Client: What is the target?

Consultant: A Streptomyces protein containing a peptidoglycan binding-like domain, possibly represented here by that domain alone. The site spans helices and neighbouring loops.

Client: The target sequence is MDPDGAGTLREGATGPEVTELQQRLLRIPDVYRDGATSGSYDPTLTAAVARFQLWYGIRGDETGVYGNDTRAALESRTAPVSG

My starting nanobody is QVQLQESGGGLVQTGGSLRLSCKASGRDYNPIMAAWSRQAPGKQREFVASIRLLVMDSYYSGSVKGRFTVSRDNAKETVYLQMNDLKPEDSAVYYCAADKSAIPMFIWVWGWYWGRGTQVTVSS

The two are predicted to dock like this:
């Protein structure tokens, strides 16, 4: 489980925290359907995060940026990622 | 400025049908994806359906799959949600949204648009 508030993720970030974000977004209907679990926060992931924020009404984080509010919303809607 | 306008909501009996419309105003409206969401009182907003406008590919939540159809007219100005076999649990305010068109690399600031919503009430 990625620690809450450990780090805001944004375009350019890499690592297992990005992989976990990608895995969770693939479980959300049609926000990241063609996405990969690359571990790289690329423009496609930025768009998917923004889409999740828009469709689910998440406020408090910059659009396309995976901050505390977006993480809380995503984690509440997905089961813990194994691994 | 782009503004989405939902319309077509109303009161309908269980088993009935409604067709919602989402129309944009504004010169530079060119979305690549549109979606319908809904929110009933006391519940979280939930995804209903989406459509990828360039390839006309659509996706549905499990609760509406087989009953709802999302589409776009040939003039590319209106996105529709056809709702058939309506149930009381479909009662909600329905919102349309669109993401602004572009390859993500060329547009880093997304133009997201919501309408004001249209009420759908399904009576038993």
């Amino acid at each position: 489980m990625d620690p809450d508030g450990a780090g805001t993720l944004r375009e350019g970030a890499t690592g297992p925290e990005v992989t976990e974000l990608q895995q969770r977004l693939l479980r959300i209907p049609d926000v990241y359907r063609d996405g990969a679990t690359s571990g790289s926060y690329d423009p496609t992931l930025t768009a998917a995060v923004a889409r999740f924020q828009l469709w689910y009404g998440i406020r408090g984080d910059e659009t396309g940026v995976y901050g505390n509010d977006t993480r809380a919303a995503l984690e509440s809607r997905t089961a813990p990622v194994s691994g | 400025q782009v503004q989405l306008q939902e319309s077509g909501g109303g009161l309908v009996q269980t088993g009935g049908s409604l067709r919602l419309s989402c129309k944009a105003s504004g010169r530079d409206y060119n979305p690549i994806m549109a979606a319908w969401s809904r929110q009933a009182p006391g519940k979280q907003r939930e995804f209903v359906a989406s459509i990828r406008l360039l390839v006309m590919d659509s996706y549905y939540s499990g609760s509406v799959k087989g009953r709802f159809t999302v589409s776009r007219d040939n003039a590319k100005e209106t996105v529709y949600l056809q709702m058939n076999d309506l149930k009381p649990e479909d009662s909600a305010v329905y919102y349309c949204a669109a993401d602004k068109s572009a390859i993500p690399m060329f547009i880093w600031v997304w133009g997201w648009y919501w309408g004001r919503g249209t009420q759908v009430t399904v009576s038993s």

Consultant: Numbering runs sequentially along each chain, without an antibody scheme. All structures are computed, and every gain or loss in binding is a structure prediction model's judgement of the interface, not a measurement. Each mutant is built on and compared with the incumbent, the best design so far.

Client: With methionine 33 to glutamate in CDR1 and aspartate 57 to serine in CDR2, is binding tighter or looser?

Consultant: The start has no reliable pose to show old contacts. Predicted binding is tighter, making this the incumbent. Glu33 forms salt bridges with target Arg33 and Arg51, while Ser57 makes no lasting contact. Charge pairing probably helps, though neither change is isolated.

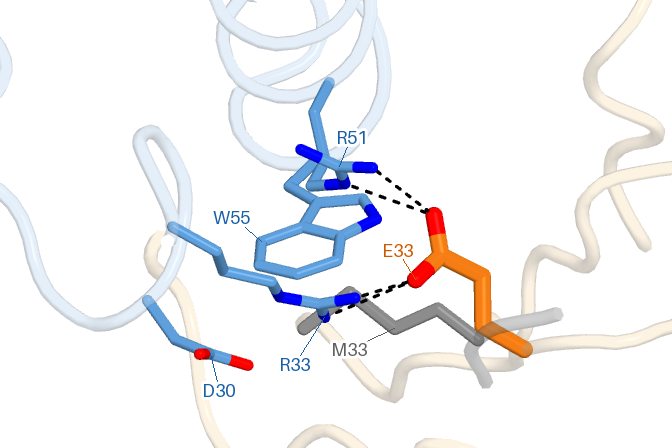
Methionine 33 to glutamate near target Arg33 and Arg51, with the old side chain gray, the new orange and target residues blue. Only one of the repeated predictions is pictured each time, with dashes for its possible hydrogen bonds; the description keeps to bonds found in a majority of the models.

Client: Binder Ser50 hydrogen-bonds to target Asp30 and rests on target Trp55. With serine 50 to glutamate alone, would binding stay the same?

Consultant: No, it is predicted to decrease, and the pose becomes uncertain. A longer acid may crowd this spot and repel target Asp30.

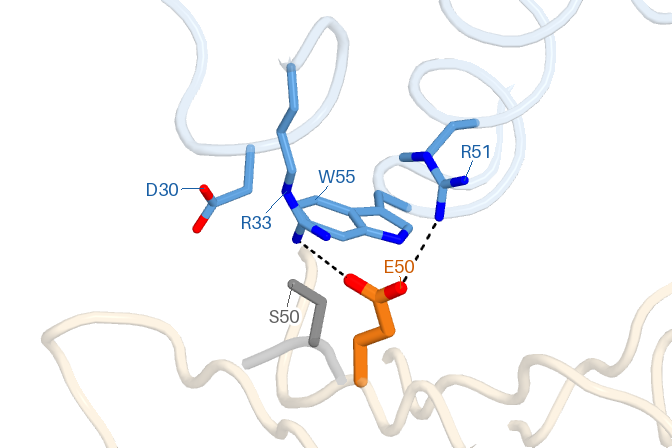
Serine 50 to glutamate near target Asp30 and Trp55.

Client: Binder Ala35 touches target Trp55, and binder Tyr59 touches target Pro29 and Asp30. True or false: alanine 35 to leucine with tyrosine 59 to tryptophan boosts affinity.

Consultant: False; predicted affinity falls sharply, with no dependable pose. Both replacements are larger, so either might crowd the interface.

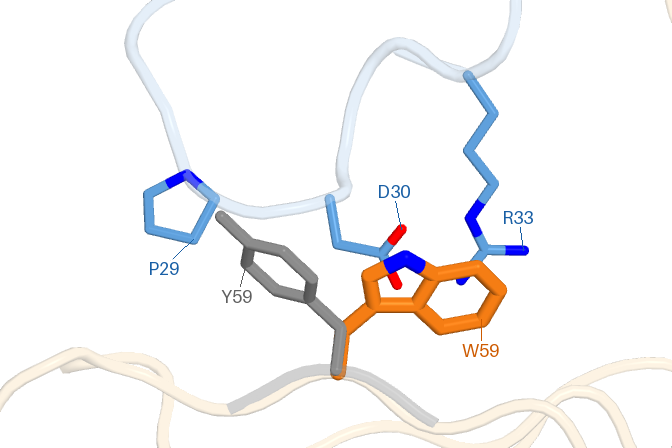
Tyrosine 59 to tryptophan, overlaid on the earlier pose near target Pro29 and Asp30.

Client: Do methionine 56 to glycine and phenylalanine 106 to serine improve binding? Neither old residue steadily touches the target.

Consultant: No, modelled binding is worse and placement is unclear. The contacts don't explain it.

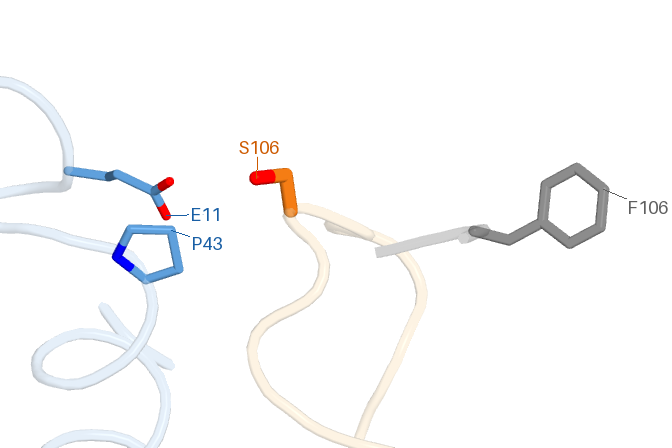
Phenylalanine 106 to serine, overlaid on the earlier pose with target Glu11 and Pro43.

Client: Binder Ser50 meets target Asp30 and Trp55; binder Arg52 lies against the like-charged target Arg33. Serine 50 to glycine with arginine 52 to lysine: tighter or looser?

Consultant: Much looser in the prediction, without a settled pose. Glycine removes a hydrogen-bonding hydroxyl and lysine keeps the positive charge, a plausibly poor trade.

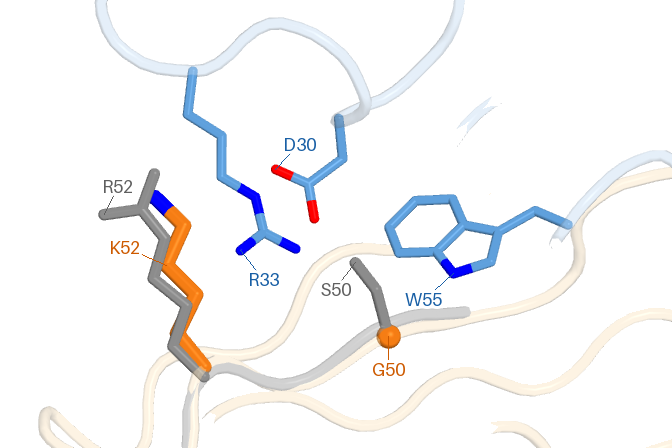
Serine 50 to glycine and arginine 52 to lysine, overlaid on the earlier pose near target Asp30, Arg33 and Trp55.

Client: If alanine 35 to tyrosine, against target Trp55, were the only difference, would binding hold?

Consultant: No, it is expected to decrease, and the model cannot place the binder reliably. There is probably too little room for a ring.

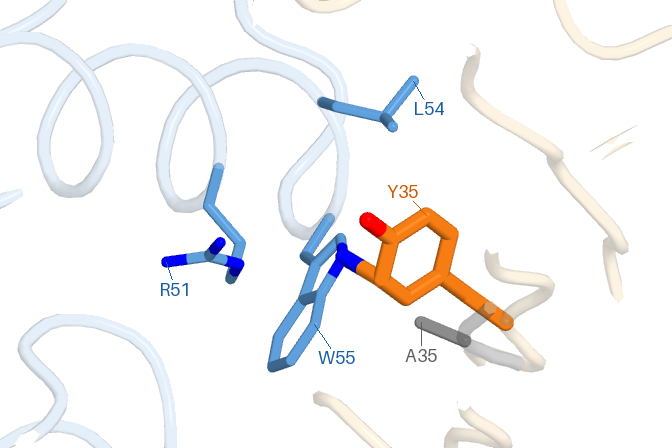
Alanine 35 to tyrosine near target Leu54 and Trp55.

Client: Binder Glu33 pairs with target Arg33 and Arg51, and binder Ser50 bonds to target Asp30. True or false: glutamate 33 to aspartate with serine 50 to lysine raises affinity.

Consultant: False; computed affinity drops steeply and the pose is unresolved. Aspartate may fall short of the arginines, or lysine may be too long for its place.

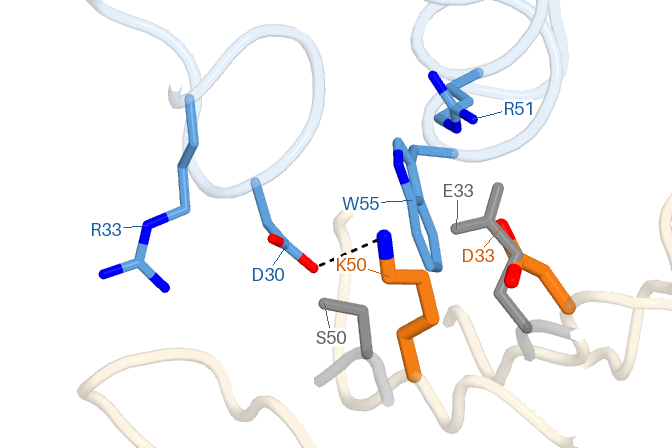
Glutamate 33 to aspartate and serine 50 to lysine near target Asp30, Arg33, Arg51 and Trp55.

Client: Do glutamate 33 to glutamine and arginine 52 to leucine help? Both old residues meet target Arg33.

Consultant: No, predicted binding is far worse, with no trustworthy pose. Neutral glutamine cannot form salt bridges, which may outweigh any relief from removing the binder's arginine.

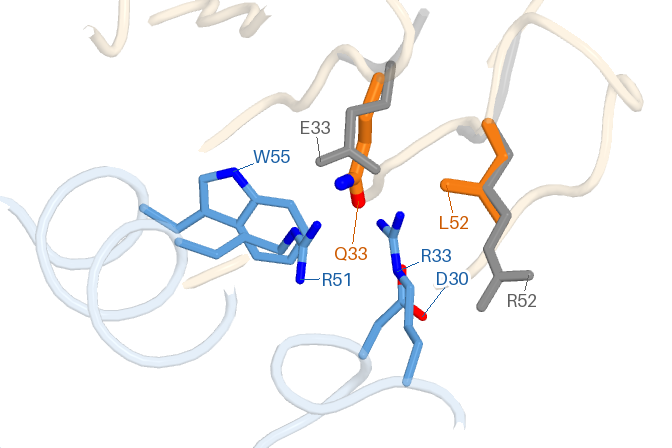
Glutamate 33 to glutamine and arginine 52 to leucine, overlaid on the earlier pose near target Arg33 and Arg51.

Client: Alanine 35 to leucine, at target Trp55, with tyrosine 59 to asparagine, at target Pro29 and Asp30: tighter or looser?

Consultant: Far looser, the model predicts, and placement is uncertain. Leucine's bulk or the missing aromatic ring could be responsible.

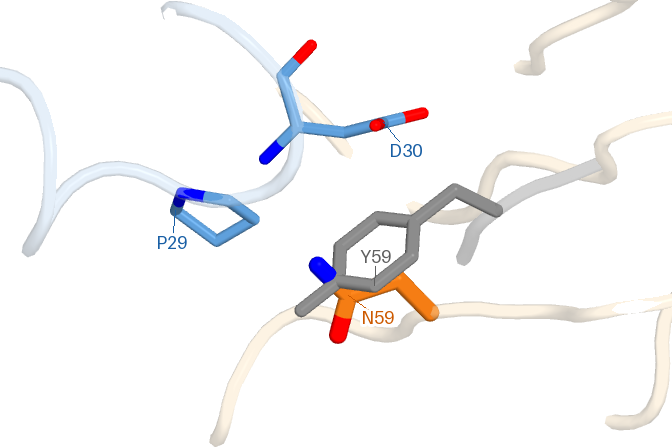
Tyrosine 59 to asparagine near target Pro29 and Asp30.

Client: Would binding stay the same with serine 50 to glycine, at target Asp30 and Trp55, and arginine 52 to methionine, at target Arg33?

Consultant: No, a large decrease is predicted, without a clear pose. Both glycine mutants fare badly, which suggests the serine matters but doesn't prove it.

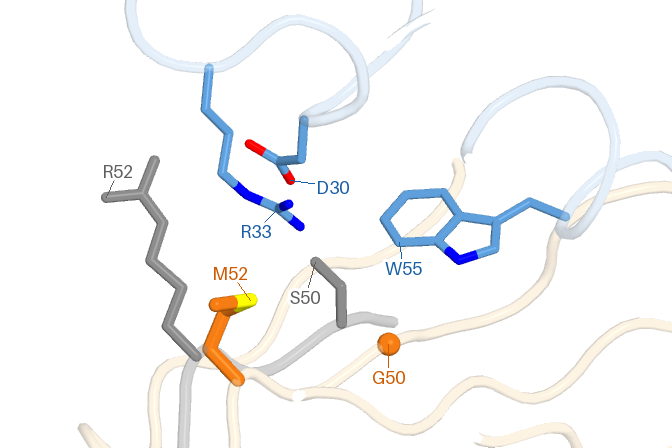
Serine 50 to glycine and arginine 52 to methionine near target Asp30, Arg33 and Trp55.

Client: In CDR3, Ala97 touches target Leu54. True or false: alanine 97 to proline boosts affinity.

Consultant: False; predicted affinity stays about level, so the incumbent remains. The pose shifts, and Pro97 touches both Leu54 and Trp55 of the target. An extra contact need not mean a gain.

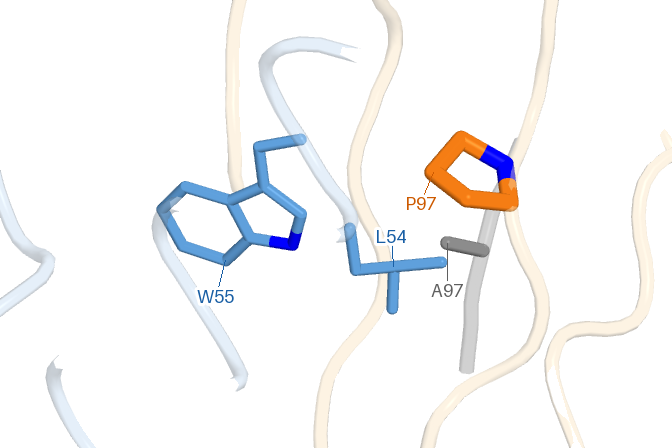
Alanine 97 to proline beside target Leu54 and Trp55.

Client: Does alanine 35 to aspartate, at target Trp55, help alongside tyrosine 59 to phenylalanine, at target Pro29 and Asp30?

Consultant: No, modelled binding is much worse, with no convincing pose. Burying a charge against tryptophan is probably costly, though the lost tyrosine hydroxyl may also count.

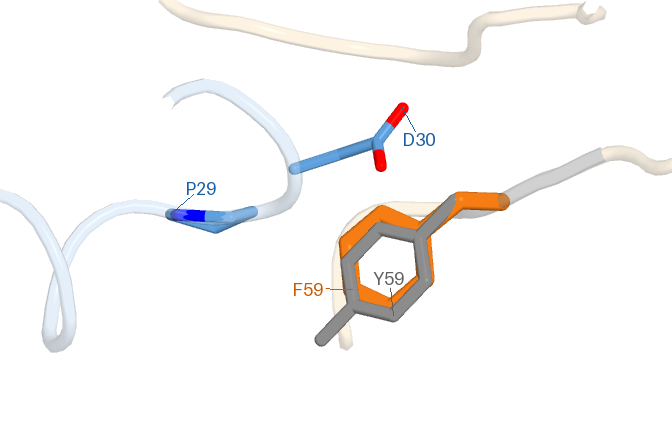
Tyrosine 59 to phenylalanine, overlaid on the earlier pose near target Pro29 and Asp30.

Client: Glutamate 33 to leucine alone, where the acid pairs with target Arg33 and Arg51: tighter or looser?

Consultant: Looser by prediction, and the pose is in doubt. This isolates the position, supporting the idea that its charge helps anchor the binder.

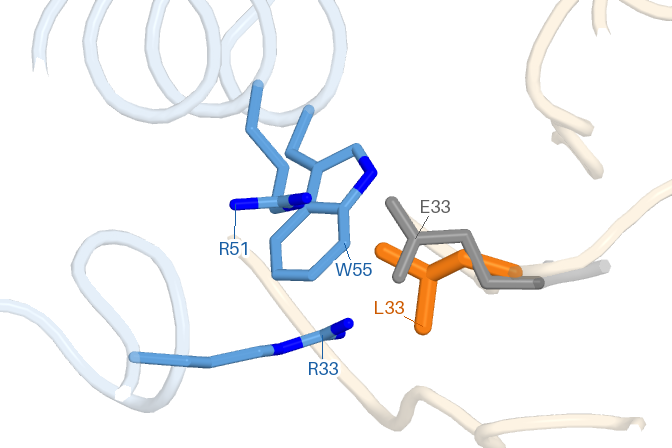
Glutamate 33 to leucine, overlaid on the earlier pose near target Arg33, Arg51 and Trp55.

Client: With only alanine 35 to serine, against target Trp55, would binding stay the same?

Consultant: Yes, roughly, in the prediction, so the incumbent stands. Ser35 keeps that contact and adds a hydrogen bond to it, while binder Ala97 loses target Leu54. Serine is apparently small enough to fit.

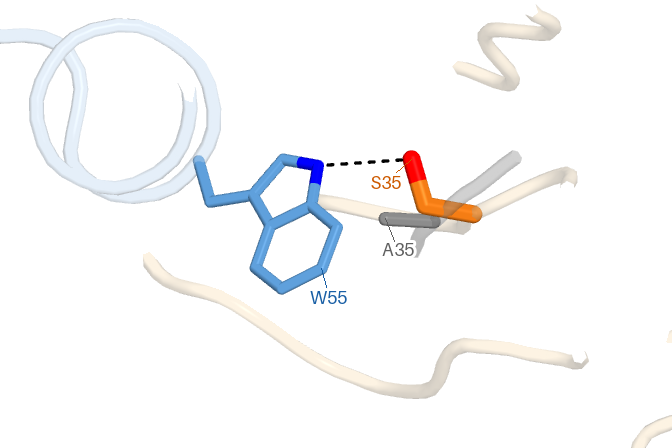
Alanine 35 to serine beside target Trp55.

Client: In CDR3, Trp112 lies against target Arg51, Leu54 and Trp55. True or false: tryptophan 112 to asparagine boosts affinity.

Consultant: True; predicted affinity rises greatly, giving a new incumbent. The pose shifts and Asn112 touches only target Leu54. Binder Glu33 gains contact with target Leu54 and Trp55, hydrogen-bonding to the latter, but loses its bridge to target Arg33. Binder Ser37 loses a hydrogen bond to the target Trp55 backbone, and binder Phe47 leaves target Pro29. The bulky ring may have obstructed a better fit.

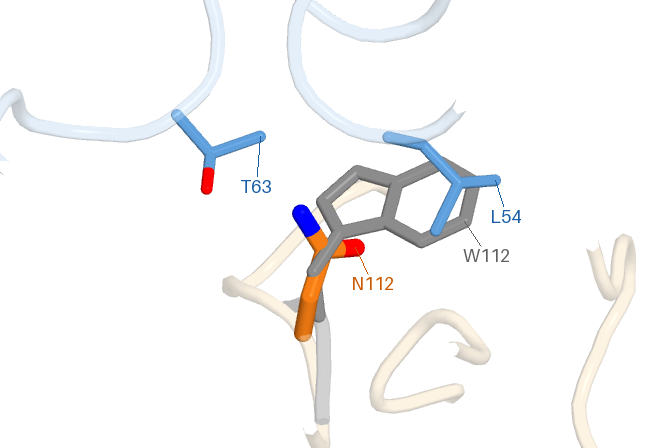
Tryptophan 112 to asparagine near target Leu54 and Thr63, with the old binder overlaid on the new pose.

Client: Binder Ala35 touches target Trp55, and binder Gly111 grazes target Thr63. Do alanine 35 to isoleucine and glycine 111 to arginine help?

Consultant: No, computed binding is far worse and placement is unreliable. Both add bulk, and either could clash.

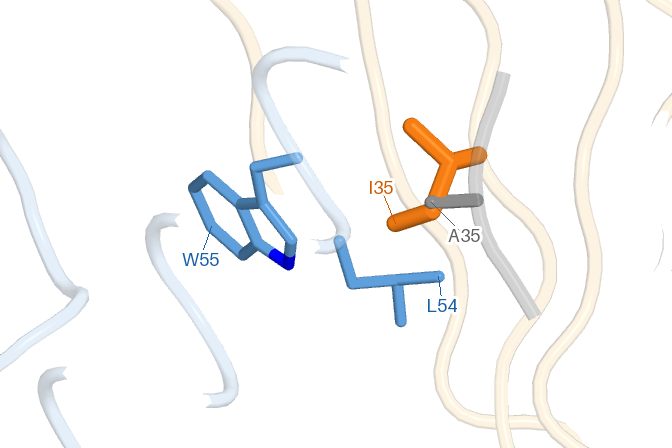
Alanine 35 to isoleucine near target Leu54 and Trp55.

Client: Binder Glu33 now meets target Arg51, Leu54 and Trp55, the last shared with binder Ala35. Glutamate 33 to tyrosine with alanine 35 to leucine: tighter or looser?

Consultant: Much looser as modelled, with no firm pose. Losing the salt bridge and crowding the target's tryptophan are both plausible causes.

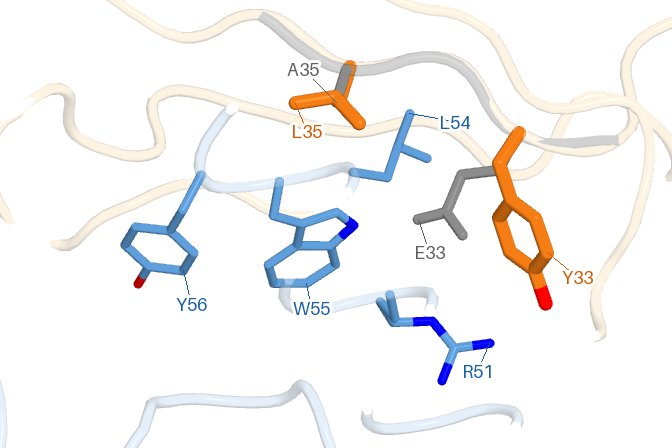
Glutamate 33 to tyrosine and alanine 35 to leucine, overlaid on the earlier pose near target Arg51, Leu54 and Trp55.

Client: Binder Arg52 now sits near target Arg51, and binder Asp99 brushes target Leu54. With arginine 52 to glutamate and aspartate 99 to alanine, would binding stay the same?

Consultant: No, it is predicted to increase, and both changes are kept. Glu52 forms salt bridges with target Arg33 and Arg51, and Ala99 nestles against target Leu54. Binder Tyr59 gains packing and a hydrogen bond with target Arg33, and binder Trp110 reaches target Ala50. Binder Glu33 stops packing against target Trp55 but keeps its hydrogen bond. Turning repulsion into attraction and putting a nonpolar residue beside leucine may both contribute.

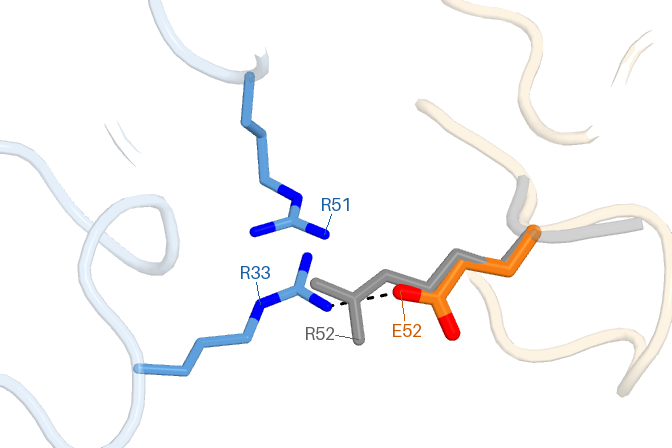
Arginine 52 to glutamate beside target Arg33 and Arg51.

Client: Which design is best overall?

Consultant: That one, carrying Glu33, Glu52, Ser57, Ala99 and Asn112. Its interface is confidently modelled, and predicted binding is far better than at the start.

Its sequence is QVQLQESGGGLVQTGGSLRLSCKASGRDYNPIEAAWSRQAPGKQREFVASIELLVMSSYYSGSVKGRFTVSRDNAKETVYLQMNDLKPEDSAVYYCAAAKSAIPMFIWVWGNYWGRGTQVTVSS

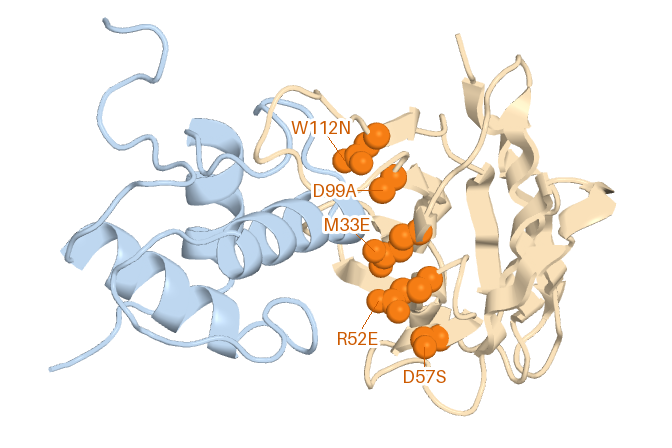
The final complex, with the target pale blue, the binder pale orange and changed side chains as orange spheres.

Client: What does this target want from a binder?

Consultant: The predictions favor glutamates at binder positions 33 and 52, facing the target's Arg51 and Arg33. Around target Leu54 and Trp55, they favor small binder residues: alanine or serine at 35, serine at 50, alanine at 99, and asparagine over tryptophan at 112.

Binder aromatics surround this centre. Tyr59 meets target Asp30, Arg33 and Trp55; Phe47 meets target Trp55 and Tyr56; Trp110 meets target Ala50 and Thr63; and Trp114 covers target Gly57 to Arg59. Framework Gln44 and Arg45 add hydrogen bonds to target Ser76 and Arg77. None of these is tested alone.

On the binder, the predictions argue against bulk at 35, a long charged side chain at 50, losing the glutamate at 33 and, less certainly, positive charge at 52.